Tuning a nanobody against a Flavobacteriales thioesterase

The starting design is a nanobody that lays CDR3 along a strand of its target, a Flavobacteriales thioesterase, while CDR1 and CDR2 rest on a helix. All structures and binding effects are predicted, not measured, and may be mistaken.

Target: MSFVYHANYVKYFEMGRISWLRNLGFSYKEMEEQGILLPVIELKINFRQSARFDDELTLLTKLIKKPSYTIEFKYEIFKKEEIITFGYTKLIFIKSSNNKPIRCPLNILEAINLEP

Starting nanobody: QVQLVESGGGSVQAGGSLRLSCAASGSDFRIWRRGWFRQAPGKEREGVAALRGRRGSTYYADSVKGRFTVSLDNAKNTVYLQMNSLKPEDTALYYCAASEYNSINPGNPAGIDYWGQGTQVTVSA

Predicted complex (target, then binder):
């Protein structure tokens, strides 16, 4: 059994933000059907501790601030109770027809702001 | 600071029901995960039930599925745990929990930002 290759944490971060969107009632598929893409434009990773491939890991995903043209996520990965990796991604909302930036869709903003 | 206050614990005979409440207050209350954990004497704290996100799915531990229901009253900022068909093995200190983080493994206490002080549930045979 080998250690987790560090690039695999990028896949874990993606899983986290997919789950986050689904918990709001949205998916990448629905966004793409509406002509909206959400590519990553910034990625930061801080490795604190190695993990083995068969380790049970807990992935935490948090929205940093209210979205604008961009949406920013913070990630924490734990092995048991120990943090092993911190992460950050910035993504940008793009209209697929012309590849130009757009603001976060209103229905997503409203879902984020349903509580005070 | 977010503060969580549990209520509704107590003693009940096996087969009975209890409803736990968790009122949330504080100046920075943006909760993505709200739920209940429990800890029996000599055991590790375990996730019981949770709401994931604002409109996400519910999580239930296998041991409570079909018997417990978690719900949210947004107007009161209150999370409930309806516990039916209680068994002696449900005896534990029940904690309200909340987090600004979404978690892939919602039964794990990692990443919980706020804990209540706990309310005792005792189920007699």
């Amino acid at each position: 059994m080998s250690f987790v290759y560090h690039a695999n944490y990028v896949k874990y971060f993606e899983m986290g933000r997919i789950s986050w969107l689904r918990n709001l009632g949205f998916s990448y598929k629905e966004m793409e059907e509406q002509g909206i893409l959400l590519p990553v434009i910034e990625l930061k990773i801080n490795f604190r501790q190695s993990a083995r491939f068969d380790d049970e890991l807990t992935l935490l995903t948090k929205l940093i601030k209210k979205p604008s043209y961009t949406i920013e996520f913070k990630y924490e990965i734990f092995k048991k109770e120990e943090i092993i990796t911190f992460g950050y991604t910035k993504l940008i909302f793009i209209k697929s027809s012309n590849n130009k930036p757009i603001r976060c869709p209103l229905n997503i903003l409203e879902a984020i702001n349903l509580e005070p | 600071q977010v503060q969580l206050v549990e209520s509704g614990g107590g003693s009940v005979q096996a087969g009975g029901s209890l409803r736990l409440s968790c009122a949330a207050s504080g100046s920075d209350f943006r909760i993505w995960r709200r739920g209940w954990f429990r800890q029996a004497p000599g055991k590790e704290r375990e996730g019981v039930a949770a709401l994931r996100g604002r409109r996400g799915s519910t999580y239930y531990a296998d041991s409570v599925k079909g018997r417990f229901t978690v719900s949210l009253d947004n107007a009161k900022n209150t999370v409930y745990l309806q516990m039916n068909s209680l068994k002696p093995e449900d005896t534990a200190l029940y904690y309200c929990a909340a987090s600004e983080y979404n978690s892939i493994n919602p039964g794990n206490p990692a990443g919980i930002d706020y804990w209540g002080q706990g309310t005792q549930v005792t189920v007699s045979a």

Numbering is sequential along each chain. Binder N102 and I104 form backbone hydrogen bonds with target T61 and L59, and binder W32 covers target W20 and L24. Each step mutates the parent sequence, the best nanobody so far.

Step 1. In CDR3, Y101 lies across target L60 to K62 and hydrogen-bonds to E76, while S103 grazes that strand. What does Y101F+S103M do?

Result: The pair is computed to be unfavorable, with no reliable placement on the target. Losing the tyrosine hydroxyl may matter, but neither mutation is isolated.

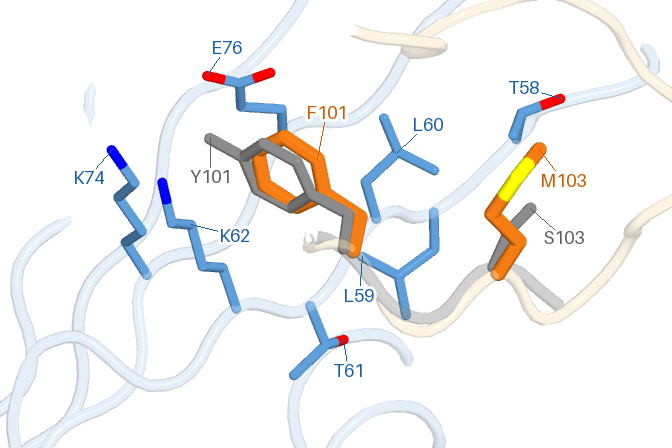
Y101F+S103M beside target T58 to K62 and E76, with old side chains gray, new ones orange and target residues blue. Dashes in these pictures mark polar contacts in a single prediction; a bond that most other predictions lack is treated as absent in the text.

Step 2. CDR3's G111 just reaches target L60. How does G111E fare?

Result: It is predicted to bind worse and has no dependable pose. A charged side chain may fit poorly beside leucine.

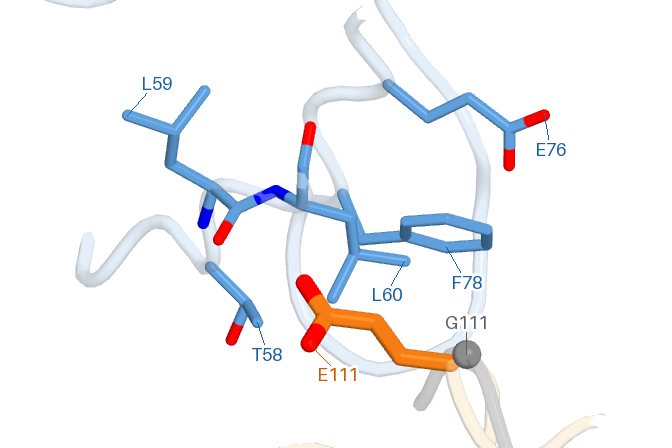
G111E overlaid on the parent pose, near target L60, E76 and F78.

Step 3. The side chain of binder N102 hydrogen-bonds to target S19 and N23 and touches W20. What follows from N102G?

Result: The predicted effect is negative, and the placement becomes uncertain. Glycine probably leaves a gap against the helix and loosens the loop.

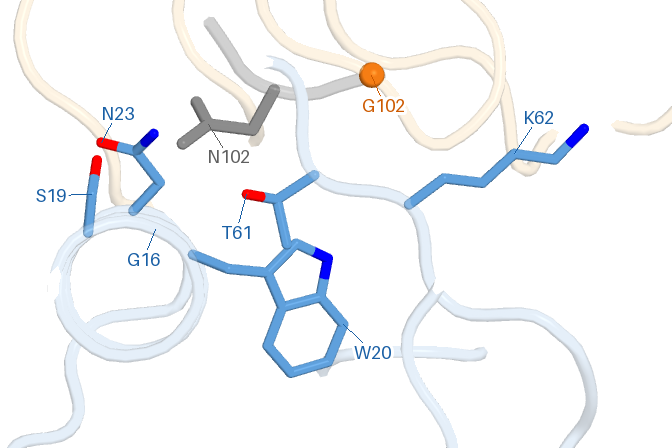
N102G overlaid on the parent pose, near target S19, W20 and N23.

Step 4. CDR2's R55 contacts target L24 and the N23 backbone, while binder S103 skims the strand. What about R55S+S103K?

Result: The pair comes out behind in the prediction. No trustworthy complex emerges to show which mutation is responsible.

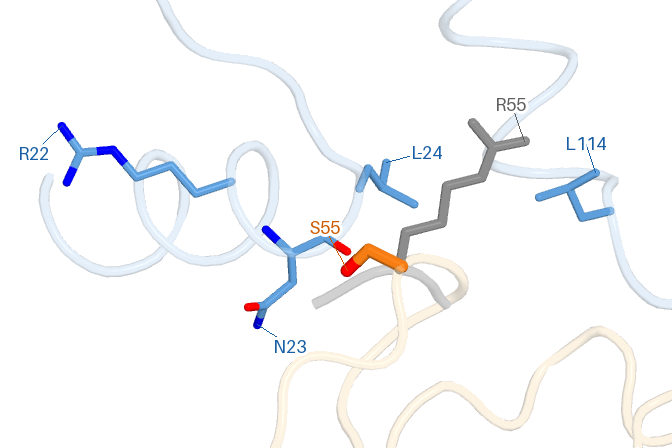
R55S overlaid on the parent pose, near target N23 and L24.

Step 5. CDR3's N105 rests against target T58. What happens with N105F?

Result: It is predicted to be harmful, leaving the binding mode unresolved. This spot may suit a small polar group more than a ring.

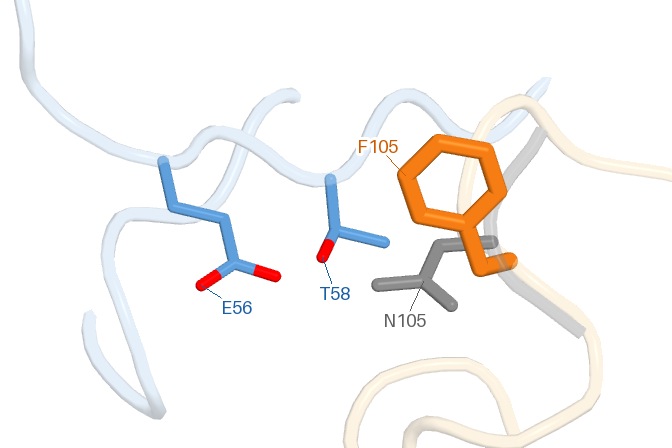
N105F overlaid on the parent pose, near target E56 and T58.

Step 6. CDR1's F29 has no consistent partner, and binder G111 brushes target L60. How does F29M+G111F compare?

Result: It is predicted to bind worse, without a settled pose. Crowding at position 111 would fit step 2, though F29M could contribute.

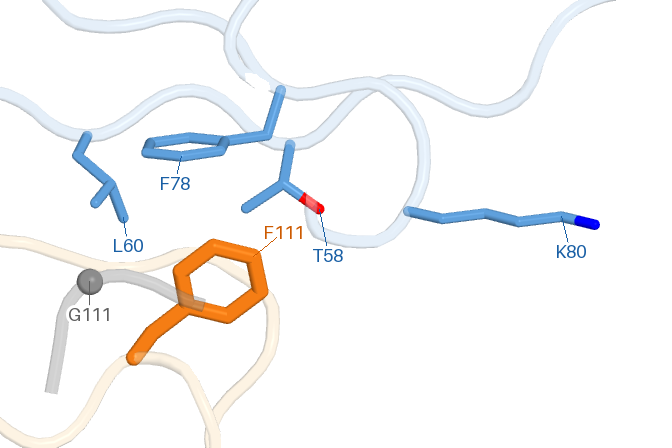
G111F beside target L60 and F78.

Step 7. CDR1's R34 makes no lasting target contact. What does R34Y do?

Result: It is computed to be unfavorable and cannot be placed reliably. The contacts do not explain why.

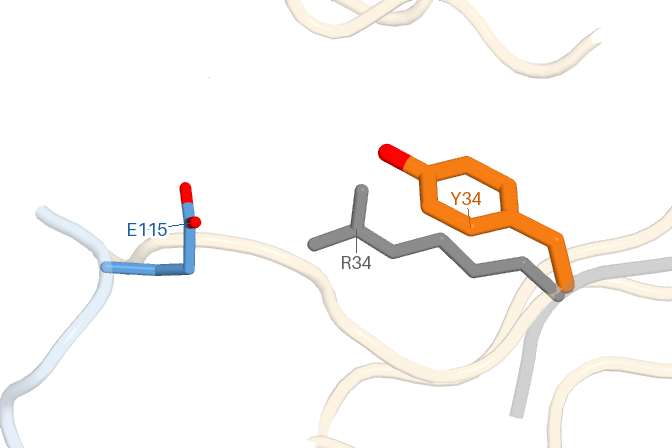
R34Y overlaid on the parent pose, near target E115.

Step 8. Binder I104 leans on target L59 and pairs with its backbone. What comes of I104N?

Result: It is predicted to bind far better and enters the parent sequence. N104 keeps the pairing, touches target T58 and adds hydrogen bonds to the L57 and L59 backbone. Its amide probably satisfies an exposed strand edge as isoleucine cannot, outweighing bonds lost by binder R55 and N108.

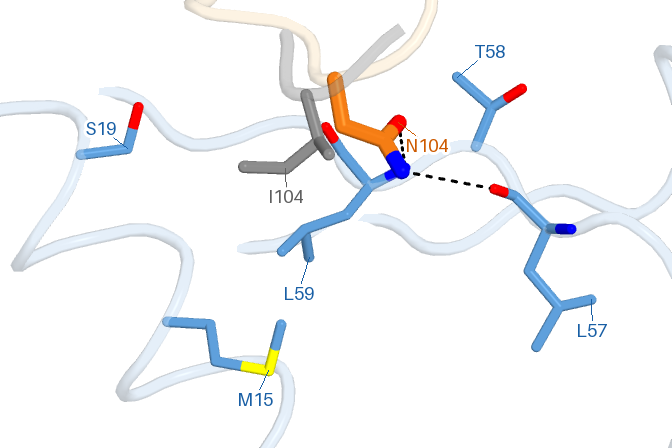
I104N beside target L57, T58 and L59.

Step 9. In this parent sequence, F29 touches target L63, K65 and I112. How does F29I fare?

Result: It is predicted to be harmless, but brings no gain and is not kept. I29 only grazes target P116, suggesting the ring's contacts contribute little.

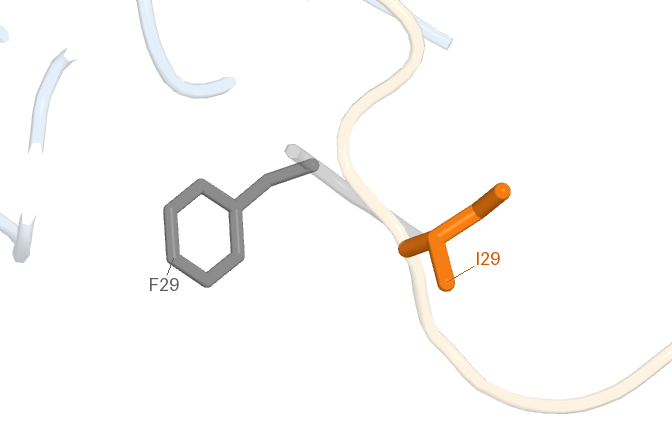
F29I, with the earlier binder overlaid on the new pose.

Step 10. CDR1's I31 lightly meets target E115 and P116, and binder S103 skims target T58 to L60. What about I31N+S103I?

Result: The predicted effect is strongly negative, with no credible pose. Such faint contacts do not explain it, though either mutation might distort its loop.

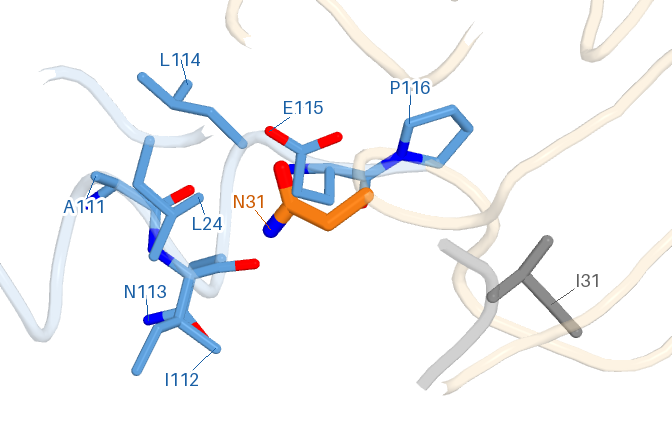
I31N overlaid on the parent pose, near target L24, E115 and P116.

Step 11. Binder Y101 spans target L60 to K62, K74 and E76. What does Y101Q do?

Result: It comes out behind in the prediction. Q101 retains only target L60 and K62, so the lost ring surface and E76 hydrogen bond are likely causes.

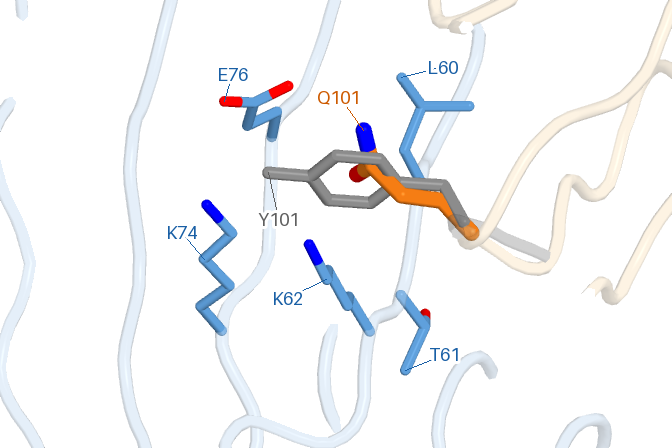
Y101Q beside target L60, K62 and E76.

Step 12. Binder F29 contacts target L63, K65 and I112, while binder N102 bonds to target S19, N23 and T61. What follows from F29Y+N102I?

Result: The pair is computed to be favorable, and both are carried forward. Y29 meets target K66 and I112. I102 keeps the backbone bond and nestles against target S19, W20 and T61. Nonpolar packing beside tryptophan may repay the lost side-chain bonds, but the credit cannot be divided.

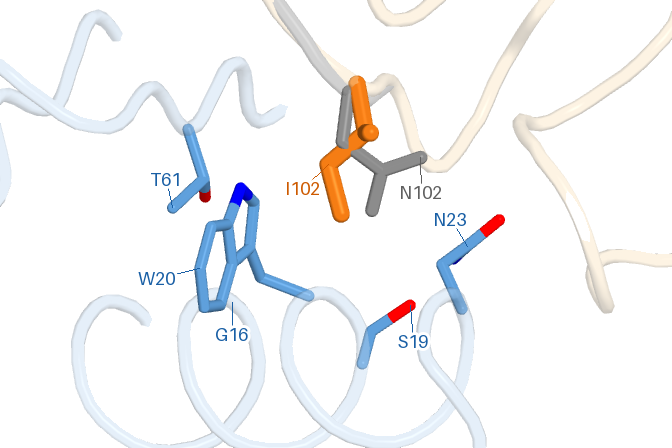
N102I beside target S19, W20 and T61.

Step 13. CDR2's R52 scarcely reaches target N23. How does R52I compare?

Result: It is predicted to be helpful and joins the parent sequence. I52 remains peripheral, but binder R54 gains a backbone bond to target N23 and contact with L24. The benefit may come indirectly, through loop shape.

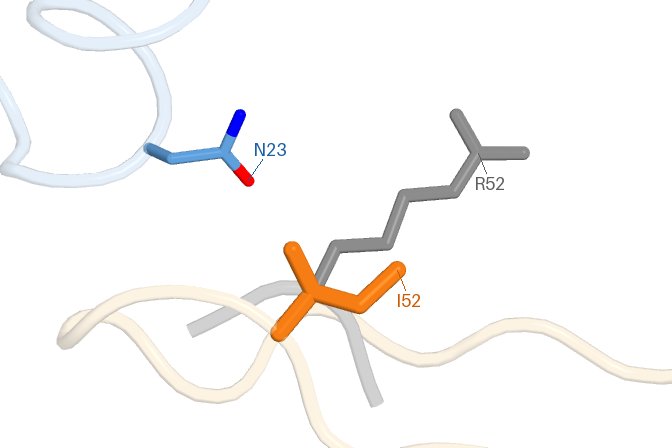
R52I beside target N23.

Step 14. Binder Y101 still covers target L60 to K62 and bonds to E76. What happens with Y101M?

Result: It is predicted to bind worse. Methionine touches the same residues without the hydrogen bond, suggesting that flexible nonpolar bulk cannot replace tyrosine.

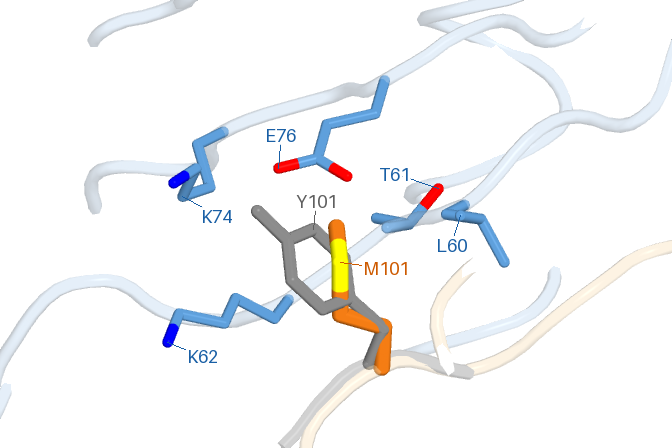
Y101M beside target L60 to K62 and E76.

Step 15. CDR3's E100 forms a salt bridge with target K62. What does E100Q do?

Result: The predicted effect is neutral, and E100 stays. Glutamine hydrogen-bonds to the same lysine, so a polar partner seems sufficient.

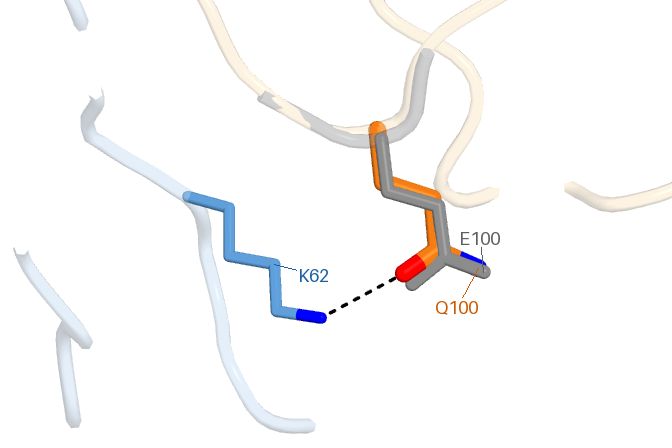
E100Q beside target K62.

Step 16. Binder G111 remains in faint contact with target L60. How does G111V fare?

Result: It comes out far behind in the prediction. Valine presses on L60, while binder N104 loses its packing on target T58 and L59 and its backbone pairing with L59. Added bulk probably shifts CDR3 on the strand.

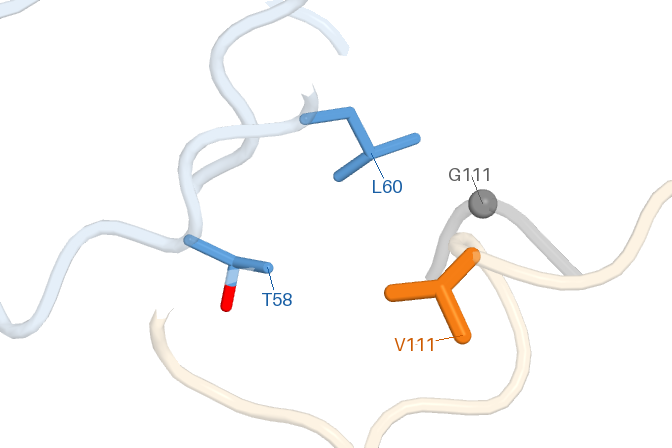
G111V beside target T58 and L60.

Step 17. CDR2's S57 grazes target N23, and binder N104 bonds to the target backbone at L57 and L59. What about S57A+N104E?

Result: The pair is computed to be unfavorable. A57 stays marginal, while E104 keeps its backbone pairing but bonds its side chain to target S19. Glutamate cannot donate hydrogen bonds to the strand edge, a plausible cause, though S57A is not excluded.

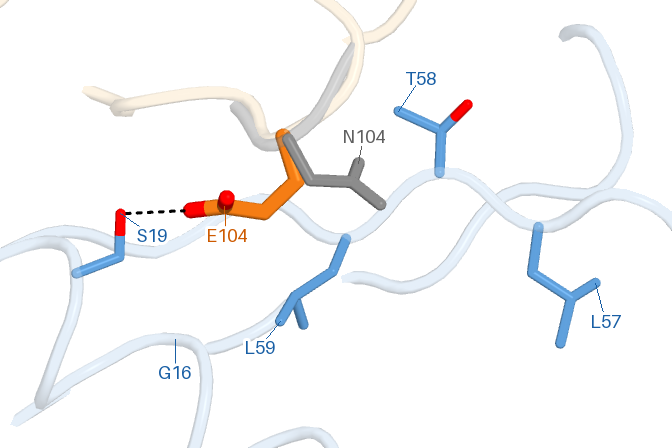
N104E beside target S19, L57 and L59.

Step 18. Binder Y101 retains its strand contacts and its bond to target E76. What does Y101Q do in the present parent sequence?

Result: Again it is predicted to be harmful. Q101 reaches only target L60 and K62, and binder Y29 loses its contacts. The preference for tyrosine appears to hold in both backgrounds.

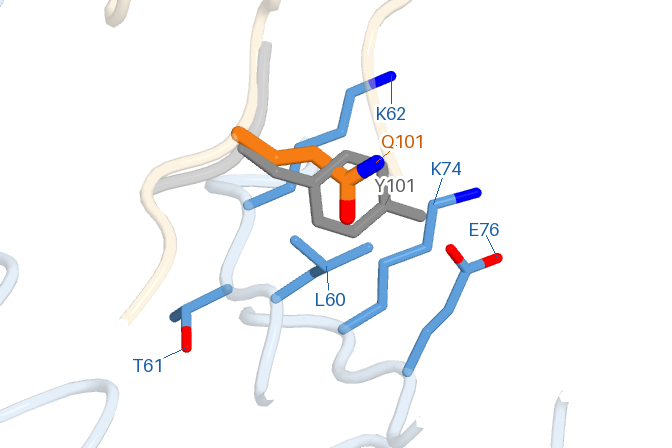
Y101Q beside target L60, K62 and E76.

The best design carries F29Y+R52I+N102I+I104N and is predicted to bind far better than the start.

Final nanobody: QVQLVESGGGSVQAGGSLRLSCAASGSDYRIWRRGWFRQAPGKEREGVAALIGRRGSTYYADSVKGRFTVSLDNAKNTVYLQMNSLKPEDTALYYCAASEYISNNPGNPAGIDYWGQGTQVTVSA

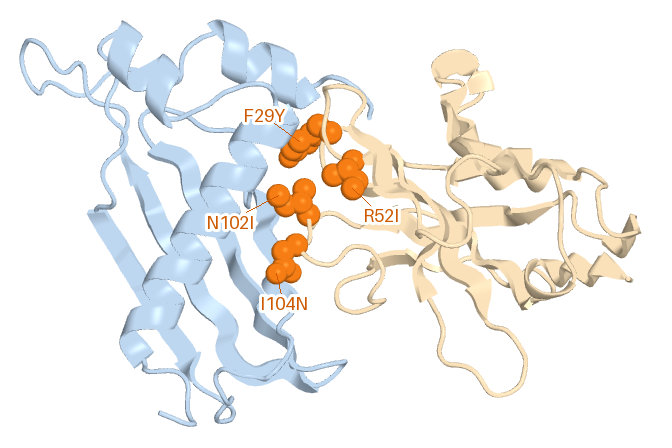
The final complex, with the target pale blue, the binder pale orange and mutated side chains as orange spheres.

The predictions favor a CDR3 that pairs with the target's strand backbone at L59 and T61. On the binder, they favor asparagine at 104 to bond to the strand edge, tyrosine at 101 to cover the strand and reach target E76, and a polar partner for target K62 at 100. Isoleucine at 102 is favored together with tyrosine at 29. Binder W32 and R54 hold the helix around target N23 and L24, apparently aided by isoleucine at 52.

The predictions disfavor replacing glycine at binder position 111, removing the side chain at 102, and placing an aromatic ring at 105 or 34. Larger residues at 103 also fare poorly, though they appear only alongside other mutations.